The target was alkylmercury lyase from Actinomycetes.

Target sequence: MRVEMLIVPDCPNGPVLKERLELVLAGRTDVELAEHVVEGQAEAERRGMHGSPTLLVDGRDPFAEPDAPATVSCRLYRSADGRIGGAPSMEELRRVLGIPGTGTGGADRAAGRAG

Starting minibinder sequence: MKAYEFLEELGKKYKNGEITAEQFLEELLKGKKEGIVKSAEDLEDYYKKTPPHSMPNFEQVKRYFQNN

Predicted starting complex, target first:
């Protein structure tokens, strides 16, 4: 499974997402984590950044809103309880990364998203 | 206080880490209720003059402002 962080240098929520991913992915050796610093709109469009930070799981943004434009601005995330944050919660990250514990940890299972 | 000055001060607090994204939106709505920020046009005028990478996404903030 390939996980990518897209961040801008000045966004305070980039470090927040990085820390949460490190905790969620702790002990996993089947996940490749990469970080890309995006410095402009053209790069945001090429990489599919929908605000900083953006998480890509196997090249797709699991939090993308319909019609979300590419942008370098700070992204707002709404959690299931309605709270607004600058990065996905630990619970949301576990859900989109398929990490409830043992049964979903294989990289092979991440490709199950066909559509 | 003018909309631009209010938004500039609020944006500085957010950029400096003094307030969270949730607090930013709460204060924005207070400015709306007090008549300081009167429309999405006020937001747009501020965002035109401010680096977008240092601020919460305009489309998300605009939607929040108009729906609350």
């Amino acid at each position: 499974m390939r996980v990518e962080m897209l961040i801008v240098p000045d966004c305070p929520n980039g470090p927040v997402l990085k820390e949460r991913l490190e905790l969620v992915l702790a002990g996993r050796t089947d996940v490749e984590l990469a970080e890309h610093v995006v410095e402009g709109q053209a790069e945001a469009e090429r990489r599919g950044m929908h605000g900083s930070p953006t998480l890509l799981v196997d090249g797709r943004d699991p939090f993308a809103e319909p019609d979300a434009p590419a942008t370098v601005s700070c992204r707002l995330y709404r959690s299931a309880d309605g709270r607004i944050g600058g990065a996905p919660s630990m619970e949301e990250l576990r859900r989109v990364l398929g990490i409830p514990g043992t049964g979903t940890g294989g990289a092979d299972r991440a490709a199950g998203r066909a559509g | 206080m003018k909309a631009y000055e209010f938004l500039e001060e609020l944006g500085k607090k957010y950029k400096n880490g003094e307030i969270t994204a949730e607090q930013f939106l709460e204060e924005l709505l207070k400015g709306k209720k007090e008549g300081i920020v009167k429309s999405a046009e006020d937001l747009e005028d501020y965002y035109k003059k401010t680096p977008p990478h240092s601020m919460p996404n305009f489309e998300q903030v605009k939607r929040y402002f108009q729906n609350n």

All structures and changes in binding described here were computed predictions, not laboratory measurements.

The first candidate combined Y14L and M55E in the binder, and its predicted binding was worse than that of the starting design. Binder Tyr14 had rested against target Cys74, to which Met55 made a hydrogen bond between backbones. The mutant could not be placed reliably on the target, so either the loss of the aromatic ring or the new charge may have been responsible.

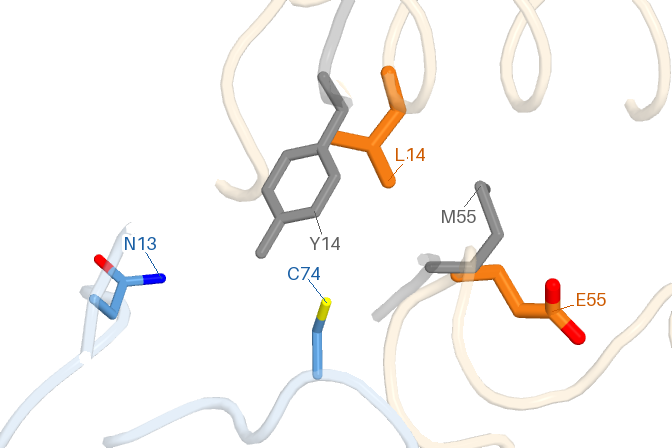
Y14L and M55E near target Asn13 and Cys74, with old side chains in gray, new ones in orange and target residues in blue. Throughout, dashed lines are the polar contacts of just the one model drawn; some don't hold up in repeat predictions, and the text doesn't count them.

Introducing N57P and Q60E was predicted to cause a loss of binding. Binder Asn57 had hydrogen-bonded to target Ser73 and Cys74, while Gln60 lay against target Leu76 and bonded to its backbone. No dependable complex emerged. Proline lacks a backbone NH and glutamate a side-chain hydrogen bond donor, so either could have disrupted these bonds.

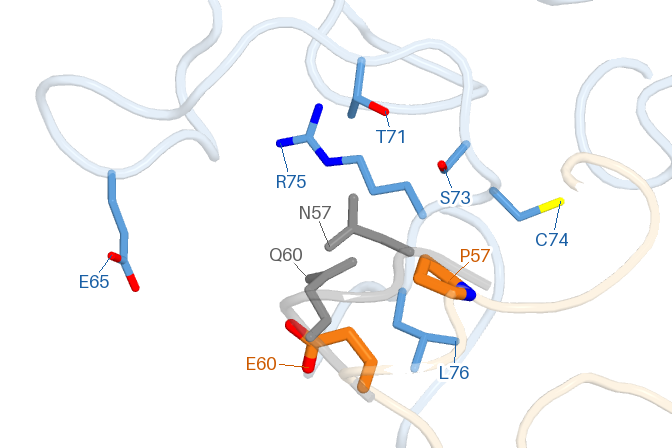
N57P and Q60E with target Ser73, Cys74 and Leu76.

For the candidate carrying E22Y and H53Y, predicted affinity was lower than that of the starting design. Binder Glu22 had formed a salt bridge with target Arg83, and His53 had leaned on target Val72. Tyrosine cannot preserve that charge pairing, but the mutant's position was uncertain and the two effects could not be separated.

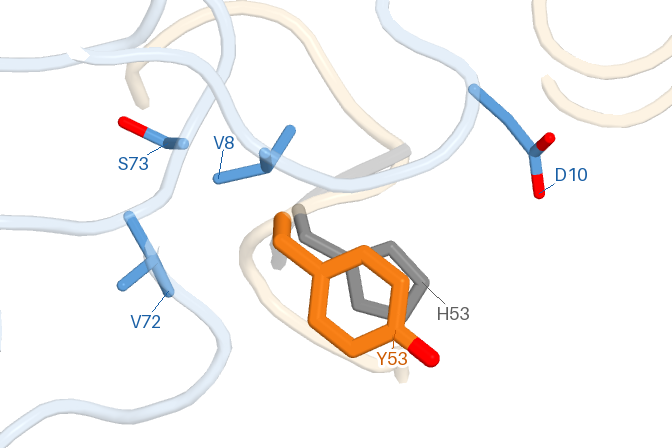
H53Y with target Val8, Asp10, Val72 and Ser73.

The modelled complex with the Y64K candidate was less tight than the starting one. Tyr64, in the binder's fourth helix, had only grazed target Arg78. Lysine might have been repelled by that arginine, although there was no reliable structure to confirm this.

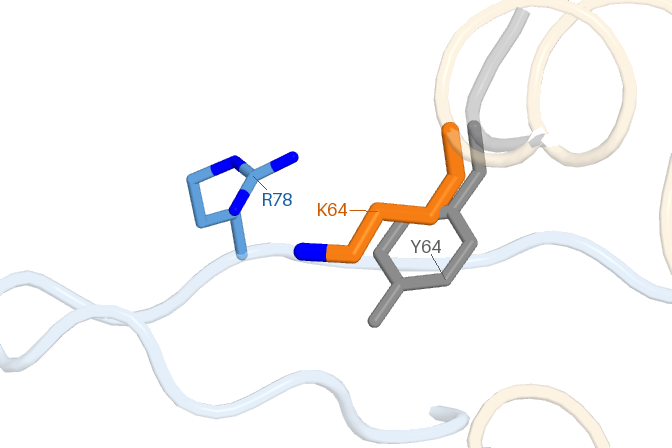
Y64K beside target Arg78.

The P56Q candidate appeared, in the prediction, to bind less strongly than the starting design. Pro56, in a binder loop, had sat against target Leu76, and its replacement left no well-defined binding mode. A flexible, polar glutamine may have cost both the nonpolar contact and some of the loop's rigidity.

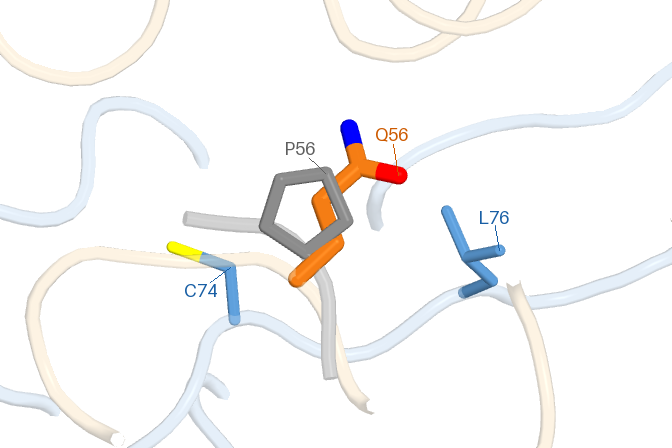
P56Q with target Cys74 and Leu76.

Predicted binding after E59Y was far better than that of the starting design. Glu59, in the binder's fourth helix, had made no lasting contact, whereas Tyr59 lay along target Asp67, Ala68 and Pro69 and hydrogen-bonded to the backbone of Pro66. Tyrosine probably suited this target loop by offering both a broad ring and a hydroxyl. Elsewhere, binder Glu22 gained a bond to the backbone of target Ile84, and Asn57 lost one to target Ser73. E59Y was carried forward.

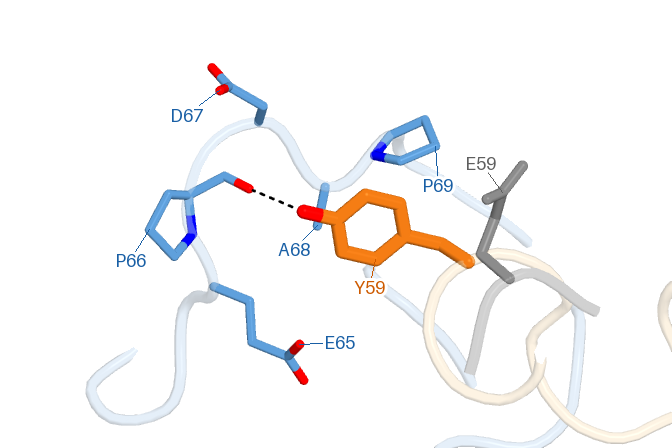
E59Y with target residues Glu65 to Pro69.

Adding E22L was predicted to bring a large loss of binding. Glu22, in the binder's second helix, had nestled against target Arg83 and Ile84, making its salt bridge and hydrogen bond. A leucine side chain can form neither, which likely explained why no convincing complex was found.

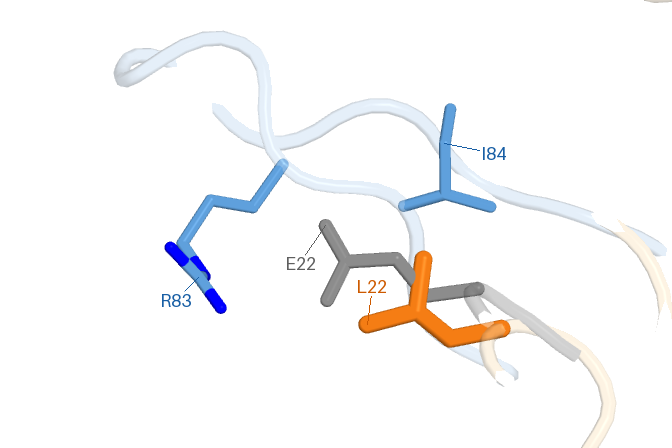
E22L with target Arg83 and Ile84.

With Y14F and G17R together, computed affinity was higher than that of the best design so far. Binder Phe14 still rested on target Cys74, suggesting that the hydroxyl was dispensable. Binder Arg17 brushed target Asp10 and Pro12, where glycine had had no steady partner, while Pro56 lost its contact with target Leu76. Neither mutation could be credited alone, and both were kept.

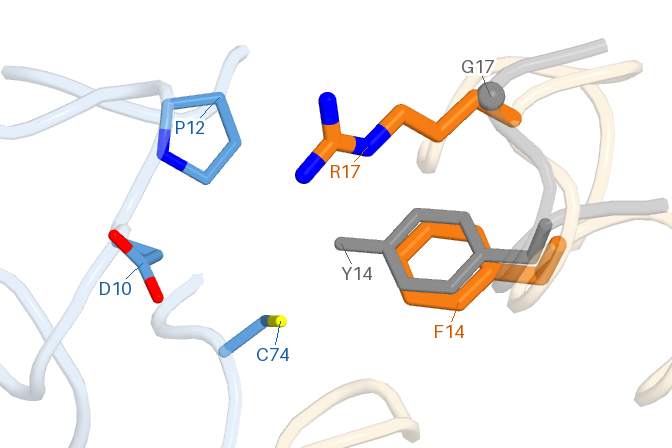
Y14F and G17R with target Asp10, Pro12 and Cys74.

The candidate with Y59E and R63K formed a less tight predicted complex than the best design so far. Binder Lys63 preserved the salt bridge that arginine had made with target Glu65, but the restored Glu59 barely reached target Pro69. Binder Glu22, Asn57 and Gln60 also lost hydrogen bonds to target Ile84, His50 and Glu65, respectively. Removal of the tyrosine was the likelier cause, given its earlier effect alone.

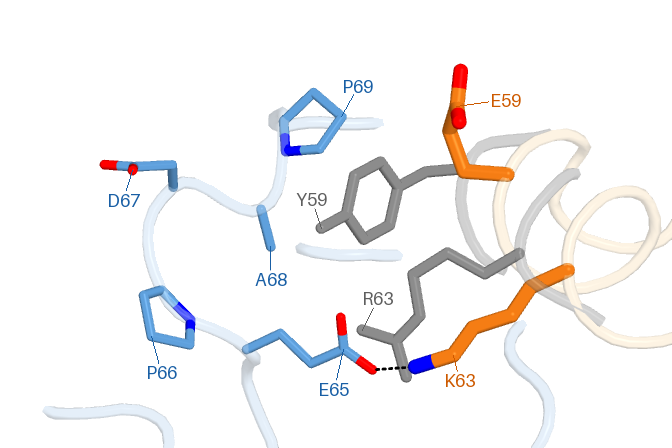
Y59E and R63K with target residues Glu65 to Pro69.

The H53E candidate was expected to bind more strongly than the best design so far. Both side chains at this binder loop position only skimmed target Val72, Ser73 and Cys74, so the contacts did not explain the gain. The mutation was retained.

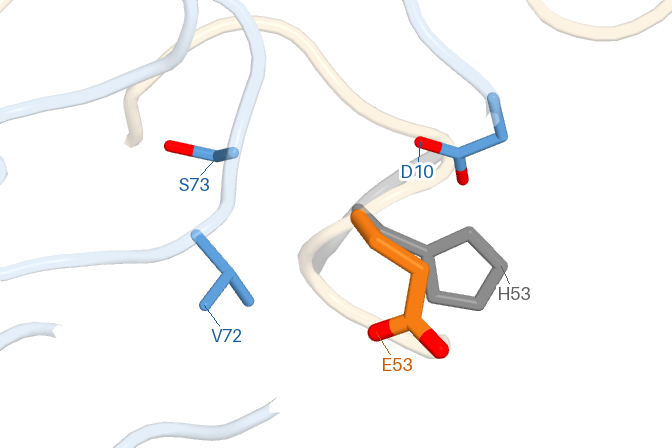
H53E with target Asp10, Val72 and Ser73.

Modelled binding after T20Y was worse than that of the best design so far. Thr20, in a binder loop, had not steadily engaged the target. Tyr20 reached target Arg113, but binder Glu22 lost its hydrogen bond to target Ile84. The added contact may have come at the expense of the existing fit.

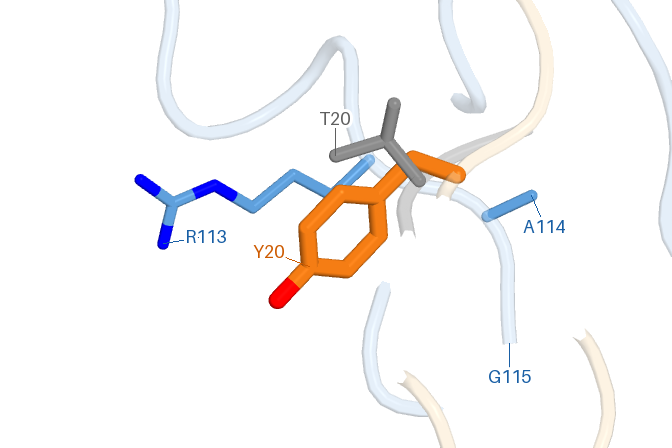
T20Y with target Arg113, Ala114 and Gly115.

When the binder took on P52S and N57Q, the predicted result was a large loss of binding. Binder Pro52 had lain against target Val72, while Ser52 instead made a backbone hydrogen bond to target Ser73. Binder Gln57 kept the bonds to target His50 and Cys74 but exchanged a backbone bond to Ser73 for contact with Thr71. Binder Glu53 and Pro56 settled onto target Val72 and Leu76, respectively. The loop had perhaps rearranged unfavorably, through either mutation or both.

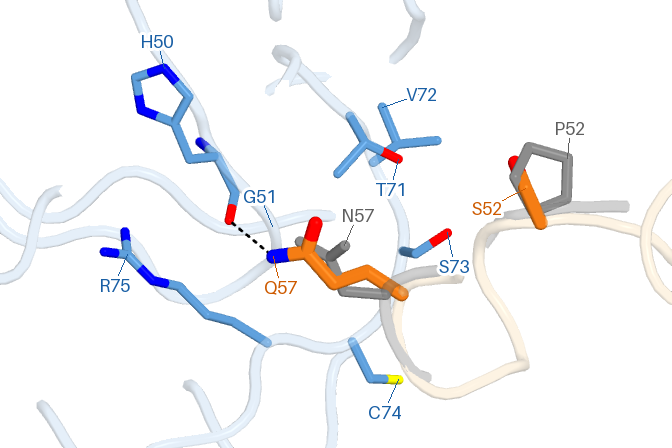
P52S and N57Q with target His50, Thr71, Val72, Ser73 and Cys74.

For the candidate with M55F and Q60E, predicted affinity was far lower than that of the best design so far. Binder Met55 had paired with the backbone of target Cys74, and Gln60 had hydrogen-bonded to target Glu65 and Leu76. The mutant had no trustworthy placement. Glu60 may have repelled target Glu65, although the bulky phenylalanine could also have contributed.

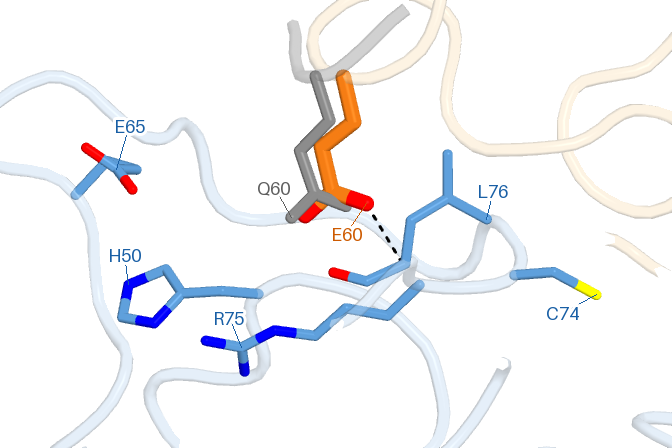
Q60E with target His50, Glu65 and Leu76.

The modelled complex carrying F14L and E22M was far less tight than that of the best design so far. Binder Leu14 no longer held target Cys74, and Met22 merely grazed target Arg83 and Ile84, without the polar bonds of glutamate. Binder Arg17 and Tyr59 lost packing against target Pro12 and Glu65, while Glu53 and Pro56 gained it against target Val72 and Leu76. The result echoed E22L, though the missing ring may have mattered too.

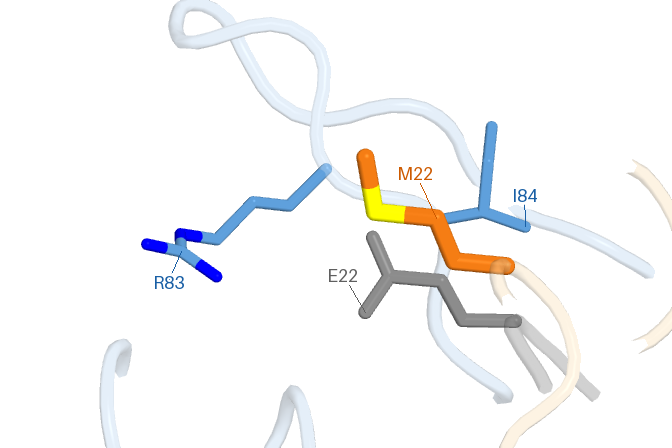
E22M with target Arg83 and Ile84.

The Q60M candidate seemed, by computation, to bind far less strongly than the best design so far, and its position on the target was unresolved. Methionine could in principle still cover target Leu76, but could not reproduce the hydrogen bonds of binder Gln60 to that residue's backbone and to target Glu65. The amide therefore appeared to matter more than size alone.

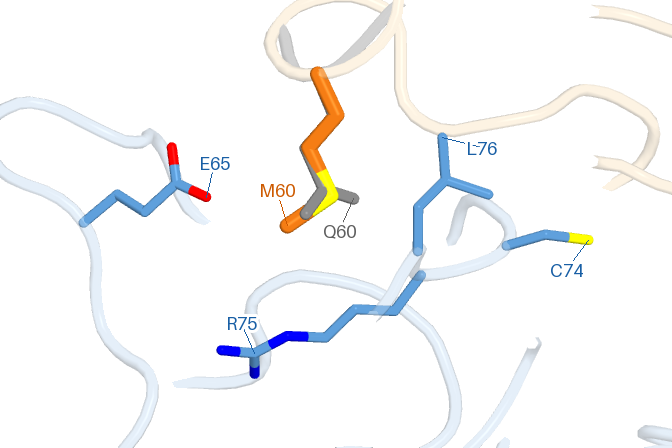
Q60M with target Glu65, Cys74, Arg75 and Leu76.

Predicted binding after S54G and M55Q was better than that of the best design so far. Binder Gly54 lightly touched target Cys74, where serine had made no stable contact, and Gln55 kept the backbone pairing with it. Binder Glu53 gained packing on target Val72, while Glu22 and Asn57 lost hydrogen bonds to target Ile84 and Ser73. Glycine may have eased the loop's conformation, but the contacts gave no clear explanation and neither mutation was tested alone. Both were kept.

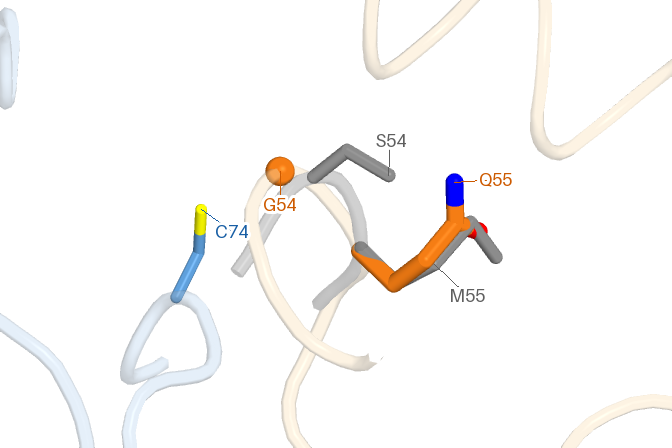
S54G and M55Q beside target Cys74.

This candidate was the best overall. It carried Y14F, G17R, H53E, S54G, M55Q and E59Y, had a confidently modelled interface, and was predicted to bind far better than the starting design.

Final sequence: MKAYEFLEELGKKFKNREITAEQFLEELLKGKKEGIVKSAEDLEDYYKKTPPEGQPNFYQVKRYFQNN

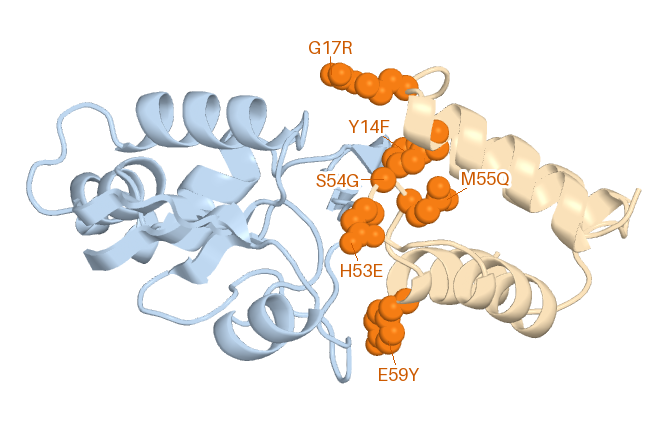
The whole final complex, with the target in pale blue, the binder in pale orange and side chains that differ from the start as orange spheres.

Against this target, the predictions most clearly favored three binder side chains: a tyrosine at 59 to cover the target loop from Glu65 to Pro69, a glutamine at 60 to hydrogen-bond with target Glu65 and Leu76, and a glutamate at 22 to pair with target Arg83. Target Cys74 was held by an aromatic ring at binder position 14 and by the backbones of Gln55 and Asn57. Further packing came from binder Arg17 on target Pro12, Leu25 on target Ile84, and Pro52 and Glu53 on target Val72.

The predictions disfavored hydrophobic replacements for binder Glu22 or Gln60, as well as glutamate at 59, tyrosine at 20, glutamine at 56 and lysine at 64. Leucine at 14, glutamate at 60, glutamate or phenylalanine at 55, and replacement of Pro52 or Asn57 also accompanied weaker predicted binding, but were tried only alongside other mutations and so were less certain liabilities.